Antibody loop replacements against a bacterial carbohydrate-binding protein

The starting design was an antibody Fv that sat across several strands of a bacterial carbohydrate-binding protein and the loops beside them. All structures here were computed rather than measured, and each outcome reflects how a predictive model rated the variant's interface.

Target: MKETTPDTGGGQDVGGIDSQDWIAFGNVQIPRTGTYLVEYRVATPNNNGKISLDINSGATVLGEIDVPNTGSFASYRTVSHVVQITAGTYQFGLYAVTGGFDLNWWKITQLY

Starting Fv: VH: EVQLQQSGPELVKPGASVKMSCKASGYTFTDYRMHWVKQKPGQGLEWIGYIRPADGETKYNEKFKGKATLTSDKSSSTAYMELSSLTSEDSAVYYCARRRSFNYWGQGTLVTVSA VL: DIVMTQSPATLSVTPGDRVSLSCRASQSIYSNLHWYRQKSHESPRLLIKYATRLESGIPSRFSGSGSGSDFTLSINSVEPEDVGVYYCQNTSQYPFTFGSGTKLEIK

Here is the predicted structure of the unmutated complex.
């Protein structure tokens, strides 16, 4: 499996995410249609966080993932899910269906 | 309905400190960060920083570190900002505003620093 | 810090005119851009969020366009109540930064 990784969420920490926050990330080139691993580095003492990953400003939802309780806002863990993406260049959106977590970074990596 | 009610105007002397309040109602105070914004008369807006009421975490614009101190009280649903070592450059209206896209704003607190 | 540059500084118009206000970021902020109107003696009010999304309760004559570093707020038929100062705001990264504003006046 050859990795062609669009690097998103790099540079500065994203920070704290409140419920119903939406944050846009870069014109990310997805070179091949296929299966992608999406990773989120999160911290929260809350049990109910949920992220919805989208393209086209929310018109297409690629997937959702629960944000687990990591023990505290200082204790980071990486959570991940797998999504299908058609080749193209997109502005990705991270929507907090339920917030109350900190997001350090996120990353998307081609699996297939 | 969401409301952010700020404390009244302050007339203070140079070198003093002032503490103002922003009382929230109509939503769960601990679910959203509270931001603070400065506006000098006839001028634009400057972001000061935020506080997360759930645990007291703060973030400051570097320009305001040492000048502004943000605190909150969960039991009264109130955010506070204290400004220290006041100079005429601190004369402004100060707003509180809720969450990343500021969909609700307080009415502003006028601070006038006068010798 | 991301610098937000608004132009023009002042825009004088006749009611019914279609107007466009420009906001440019010193680096890409994608769609993490919000527009506010501040009427005289009032707090700012959110008009457009995420560059293009009309906030609930805001008249449909307001619209936003752009992404990346160039953004436009449009008013398709200016009304007298639209007088005020319009600010754009970066929320792509901290510190959050505002443009210097565009003052909209009626001739």

H: and L: mark the binder's heavy and light chains, numbered sequentially rather than by an antibody scheme; unprefixed residues belong to the target. The heavy chain met acidic residues with arginines, H:Arg33 pairing with Asp18 and Asp21, and H:Arg52 with Asp102 beside Phe73. The light chain lay along Trp22 to Gly26 and reached Ser57 and Gln91. Each step made replacements in the incumbent, the best design so far, and was compared with it.

Step 1, H:Arg33→Ser + H:Asp55→Phe + L:Arg53→Gly, was disfavored by the calculation. The serine in CDR-H1 hydrogen-bonded to Asp18 but lost the arginine's salt bridges and its hold on Gly16. The phenylalanine in CDR-H2 extended the contact with Phe73 to Pro45 and Asn46, while the glycine in CDR-L2 let go of Ser57. The added packing apparently did not cover the polar losses.

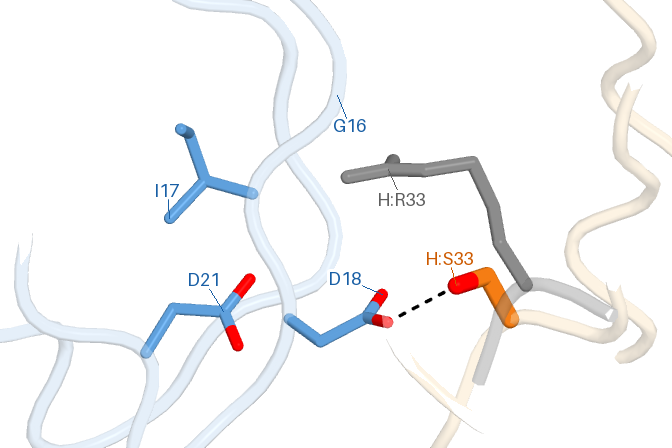
H:Arg33→Ser near Gly16, Asp18 and Asp21, with the old side chain gray, the new one orange and target residues blue. Throughout, dashed lines are the polar contacts of just the one model drawn; the text counts only contacts that most of the models share.

Step 2 tried H:Arg33→Pro + H:Asp55→Leu + L:Tyr30→Pro, which the calculation strongly disfavored. These positions had touched Asp18, Phe73 and Ala24 to Gly26, respectively, and the variant could not be placed reliably. Proline restricts the backbone and has no amide hydrogen to donate, so it may have disturbed either loop, including the backbone bond from H:33 to Asp18.

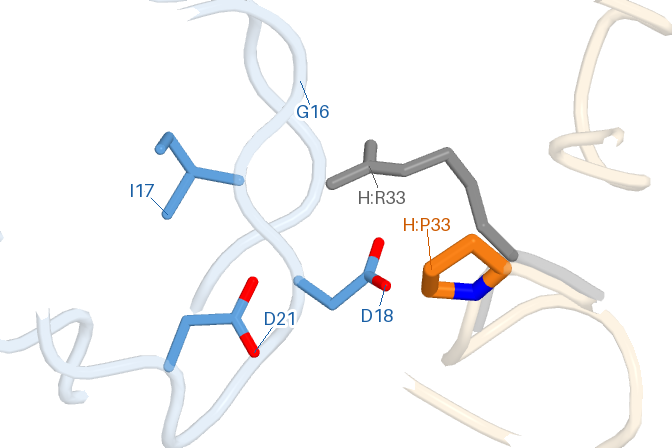
H:Arg33→Pro, laid onto the earlier design's pose, near Gly16, Asp18 and Asp21.

In step 3, H:Asp55→Tyr alone was strongly disfavored. The aspartate had rested against Phe73; with tyrosine, no dependable pose emerged. Bulk is an incomplete explanation, since phenylalanine had been accommodated here in step 1, and the contacts left the cause open.

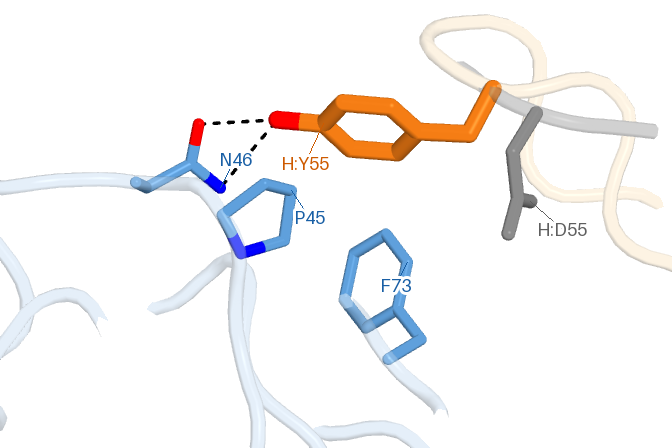
H:Asp55→Tyr near Pro45, Asn46 and Phe73.

Step 4 combined H:Tyr32→Asn + L:Asn32→Arg + L:Gln93→Leu and was also heavily disfavored, leaving the placement uncertain. H:Tyr32 had leaned on Asp18, L:Asn32 had hydrogen-bonded to the Ala24 backbone, and L:Gln93 had only grazed Gln12. A long arginine may fit poorly where a short amide met the strand, but it was not tested separately.

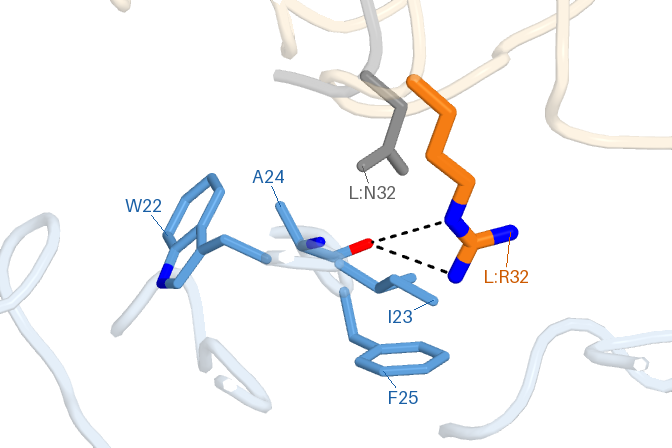
L:Asn32→Arg beside the stretch from Trp22 to Phe25.

For step 5, H:Arg52→Asn + H:Arg100→Gln + L:Tyr50→His, the calculation had no real preference, and the incumbent stayed. The asparagine lost the Asp102 salt bridge and hardly reached Phe73. The glutamine in CDR-H3 traded Ile23 and a backbone bond at Gly16 for contact with Asp21, and the histidine lay against Trp22 without tyrosine's hydrogen bond. Either those polar contacts were worth little or the effects offset one another.

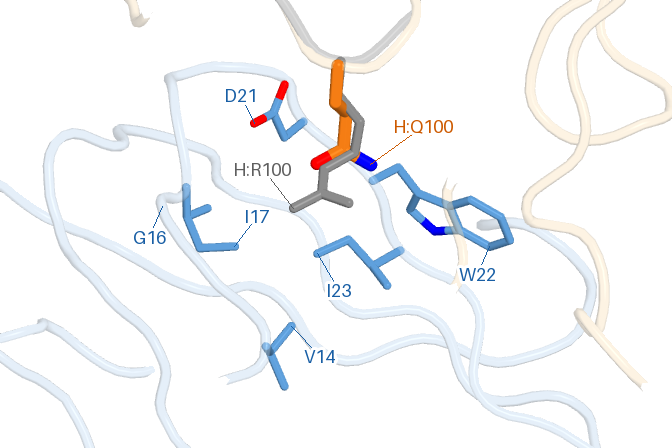
H:Arg100→Gln near Gly16, Asp21 and Ile23.

Step 6 introduced H:Arg33→Thr + H:Arg52→Trp + L:Gln93→His and was favored by the calculation, so all three were carried forward. Where H:Arg52 had touched only Phe73 and Asp102, tryptophan spread over Gly16, Ile17, Phe73, Gly100, Phe101 and Asp102, with a hydrogen bond replacing the salt bridge. Glycines leave backbone exposed, which suits a broad, flat ring, and the indole NH can still satisfy a carboxylate. The threonine gave up the salt bridges at H:33 but packed against and hydrogen-bonded to Asp18; the histidine made no lasting contact. Nearby, H:Tyr50 and H:Asp55 gained bonds to the backbones of Gly16 and Phe73. Tryptophan looked the likeliest contributor, though this step did not isolate it.

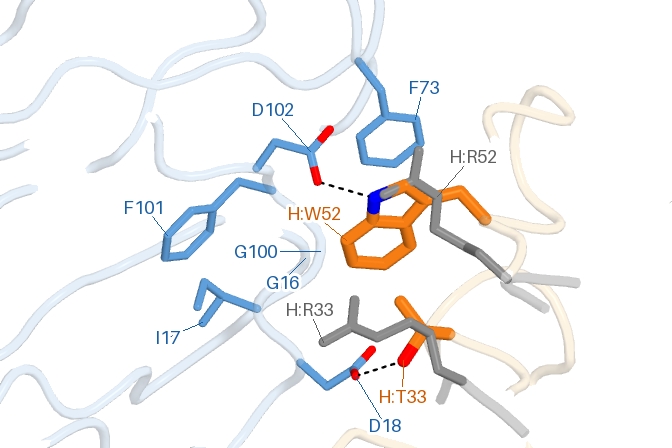
H:Arg52→Trp and H:Arg33→Thr among Gly16, Asp18, Phe73, Gly100 and Asp102.

The calculation favored step 7, L:Tyr50→Ile, which joined the incumbent. This CDR-L2 position kept its packing on Trp22 but lost the hydrogen bond to that residue's backbone, while H:Tyr50, on the other chain, settled against Gly16. A compact hydrophobic side chain plausibly suited Trp22 better, and the hydroxyl's bond appeared dispensable.

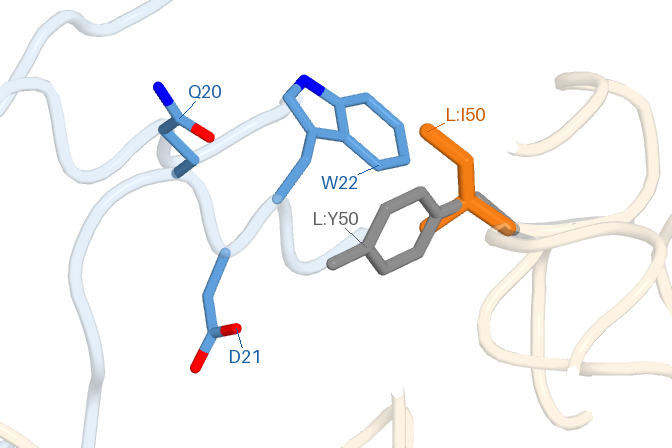
L:Tyr50→Ile near Gln20, Asp21 and Trp22.

Step 8, H:Ser101→Ile, came out disfavored. Both side chains only brushed Asp21, so the contacts did not explain the result. A branched hydrophobic residue might sit badly near a carboxylate or alter the shape of CDR-H3.

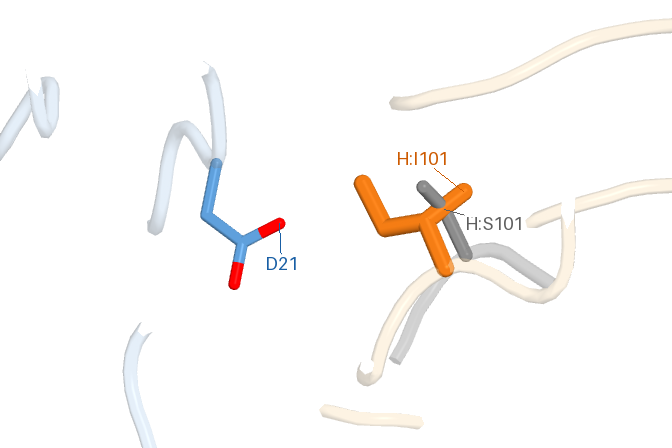
H:Ser101→Ile near Asp21.

Step 9 restored starting residues with H:Thr33→Arg + H:Trp52→Arg + L:Ile50→Tyr, and the calculation disfavored it by a wide margin. Salt bridges to Asp18 and Asp102 returned, as did the bond to Trp22. However, the tryptophan's broad footprint disappeared, along with the backbone bonds from H:Tyr50 and H:Asp55, and H:Glu57 ended up near the like-charged Asp102. Charge pairing seemed a poor substitute for close fit.

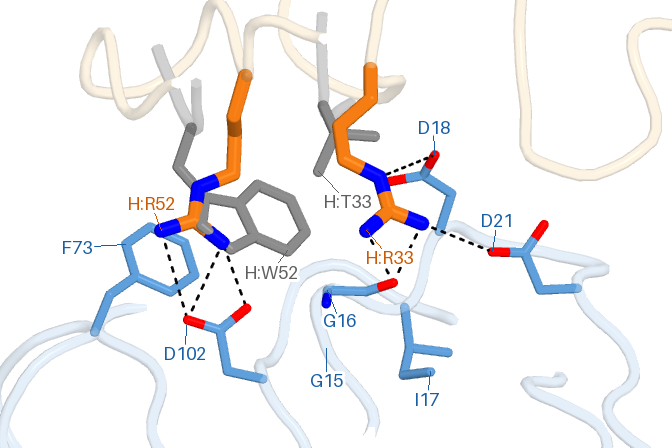
H:Trp52→Arg and H:Thr33→Arg near Gly16, Asp18, Phe73 and Asp102.

With L:Tyr30→His, step 10 was disfavored. Histidine in CDR-L1 reproduced tyrosine's packing from Ala24 to Gly26 and its bond to the Gly26 backbone, so the contacts offered no reason for the decline.

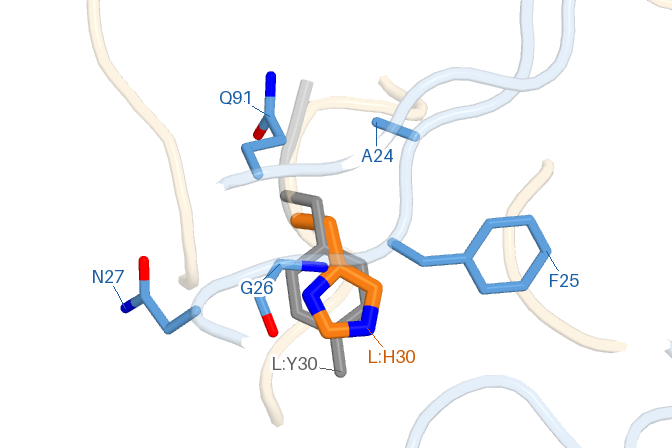
L:Tyr30→His beside Ala24, Phe25 and Gly26.

Step 11 changed the neighboring position, L:Ser31→Leu, and was sharply disfavored. Serine had hydrogen-bonded to Gln91 through both side chain and backbone. Leucine touched Trp22, Ala24 and Gln91 but made neither bond, and L:Asn32 lost its packing on Ala24. Despite new contacts elsewhere, the larger residue probably displaced a loop that depended on a small polar anchor.

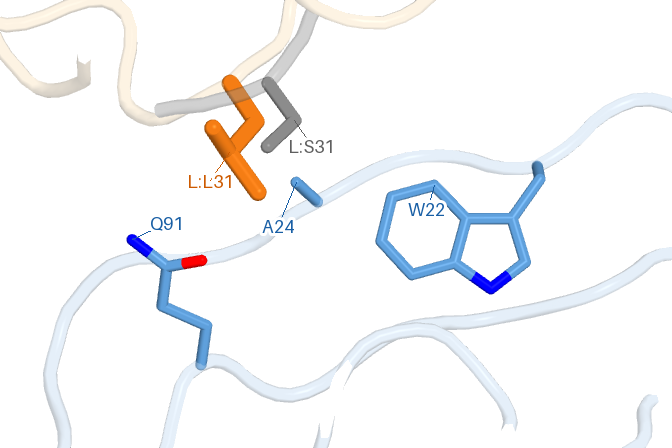
L:Ser31→Leu among Trp22, Ala24 and Gln91.

The calculation strongly disfavored step 12, H:Lys59→Asn + H:Arg99→Thr + L:Tyr30→Met, and gave no trustworthy pose. In the incumbent, H:Lys59 paired with Asp13, while H:Arg99 paired with Asp21 and bonded to the backbone of Ser19 and Gln20. Removing both positive charges from this acidic stretch was a plausible cause, although losing the L:Tyr30 ring could have contributed.

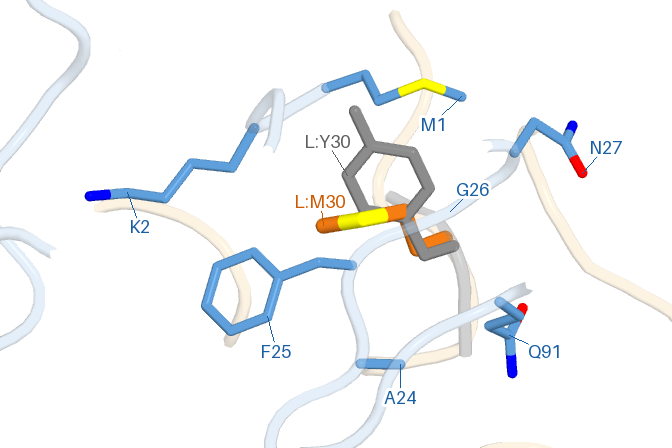
L:Tyr30→Met near Ala24, Phe25, Gly26 and Gln91.

Step 13, H:Asp55→Ala + H:Arg99→Phe + H:Ser101→Thr, was likewise strongly disfavored and could not be positioned with confidence. Alanine cannot offer a side-chain hydrogen bond near Phe73, and phenylalanine cannot replace arginine's polar network from Ser19 to Asp21; H:Ser101 had scarcely met the target. Suspicion again fell on H:Arg99, without a single replacement to confirm it.

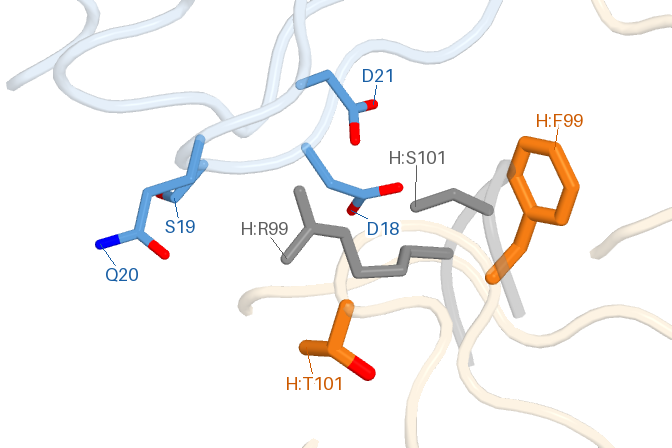
H:Arg99→Phe and H:Ser101→Thr, laid onto the earlier design's pose, near Asp18 to Asp21.

Step 14 made H:Trp52→Arg + L:Ile50→Tyr + L:Tyr94→Phe, a set the calculation heavily disfavored. Arginine recovered the Asp102 salt bridge and bonded to the Ile17 backbone but covered less surface, and L:Tyr50 regained its bond to Trp22. In CDR-L3, phenylalanine stayed against Val14 and Gly15 but lacked the hydroxyl to bond to the Val14 backbone. That loss came with two reversions, so its own cost was unclear.

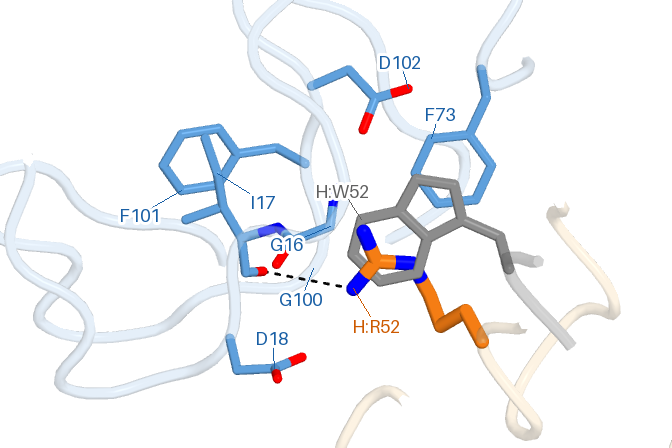
H:Trp52→Arg near Ile17, Phe73, Gly100 and Asp102.

In step 15, H:Trp52→Arg by itself was disfavored. The footprint shrank to Phe73 and Asp102, H:Asp55 lost its bond to Phe73, and H:Glu57 moved off that ring and lay close to Asp102. This isolated tryptophan's advantage and suggested that it also helped seat the rest of CDR-H2. The decline was smaller than in steps 9 and 14, implying that their other replacements added to the cost.

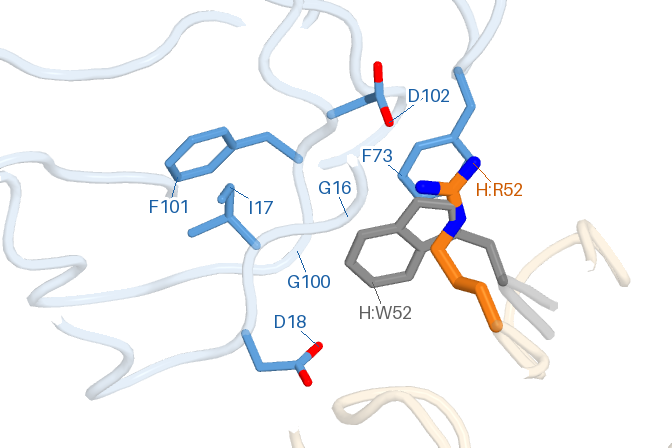
H:Trp52→Arg near Gly16, Phe73, Phe101 and Asp102.

Step 16, H:Asp31→Ser, was disfavored by the calculation. The aspartate in CDR-H1 had only skimmed Asp18, and serine skimmed Asp18 and Gly100. Removing a negative charge near an acidic patch might have been expected to help, and these marginal contacts did not account for the outcome.

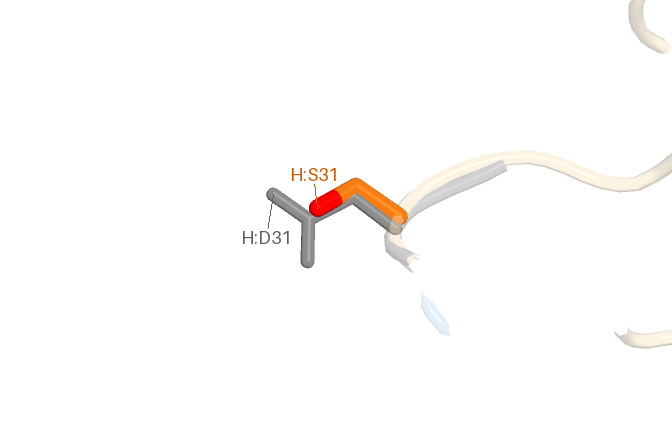
H:Asp31→Ser, with no target residue close enough to be drawn.

Step 17 brought H:Tyr32→Phe + H:Asn103→Asp + L:Tyr30→Ala, which the calculation favored, and all three were kept. Phenylalanine preserved the packing on Asp18, and H:103 had no persistent target contact before or after. Alanine retained Ala24 but gave up Phe25 and Gly26. The contacts did not explain the gain or assign it to one replacement, but a ring at L:30 was evidently unnecessary in this combination.

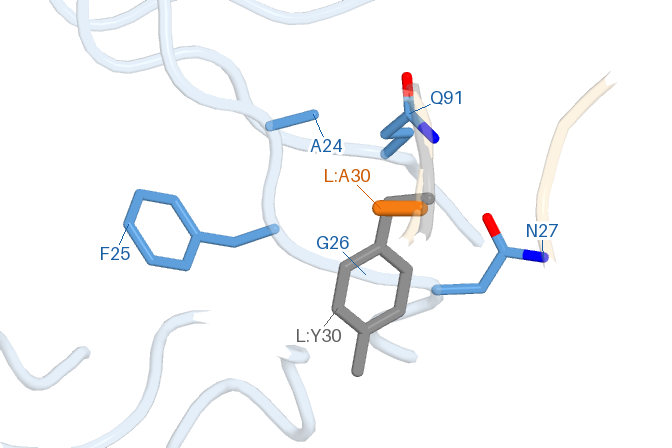
L:Tyr30→Ala beside Ala24, Phe25 and Gly26.

That variant was the best overall, with a confidently modelled interface, and was strongly favored over the start. It carried H:Tyr32→Phe + H:Arg33→Thr + H:Arg52→Trp + H:Asn103→Asp + L:Tyr30→Ala + L:Tyr50→Ile + L:Gln93→His.

Final Fv: VH: EVQLQQSGPELVKPGASVKMSCKASGYTFTDFTMHWVKQKPGQGLEWIGYIWPADGETKYNEKFKGKATLTSDKSSSTAYMELSSLTSEDSAVYYCARRRSFDYWGQGTLVTVSA VL: DIVMTQSPATLSVTPGDRVSLSCRASQSIASNLHWYRQKSHESPRLLIKIATRLESGIPSRFSGSGSGSDFTLSINSVEPEDVGVYYCQNTSHYPFTFGSGTKLEIK

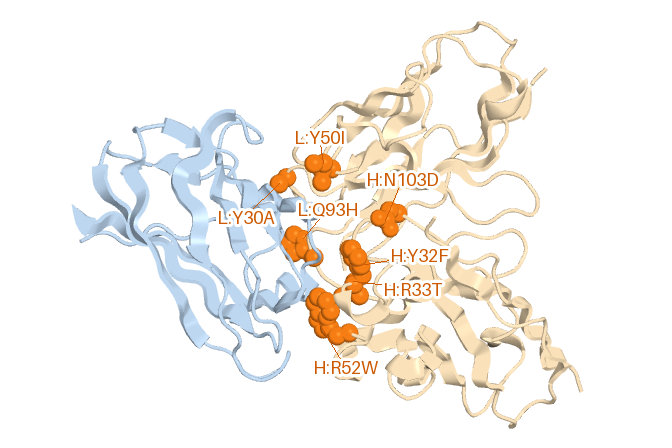
The whole final complex, with the target pale blue, the binder pale orange and side chains that differ from the start as orange spheres.

For this target, the predictions favor tryptophan at H:52 across the Gly16, Phe73 and Gly100 to Asp102 patch, a compact hydrophobic residue at L:50 against Trp22, and a small hydrogen-bonding residue at L:31 for Gln91. Single replacements supported each of these. With less direct evidence, they favor threonine at H:33 beside Asp18, positive charges at H:59 and H:99 facing Asp13 and Asp21, and backbone hydrogen bonds from H:Asp55, L:Asn32 and L:Tyr94. They argue against tyrosine at H:55, leucine at L:31, isoleucine at H:101, histidine at L:30 and serine at H:31, and more tentatively against prolines in the contacting loops. Above all, they favor keeping the close-fitting ring at H:52 over exchanging it for a salt bridge.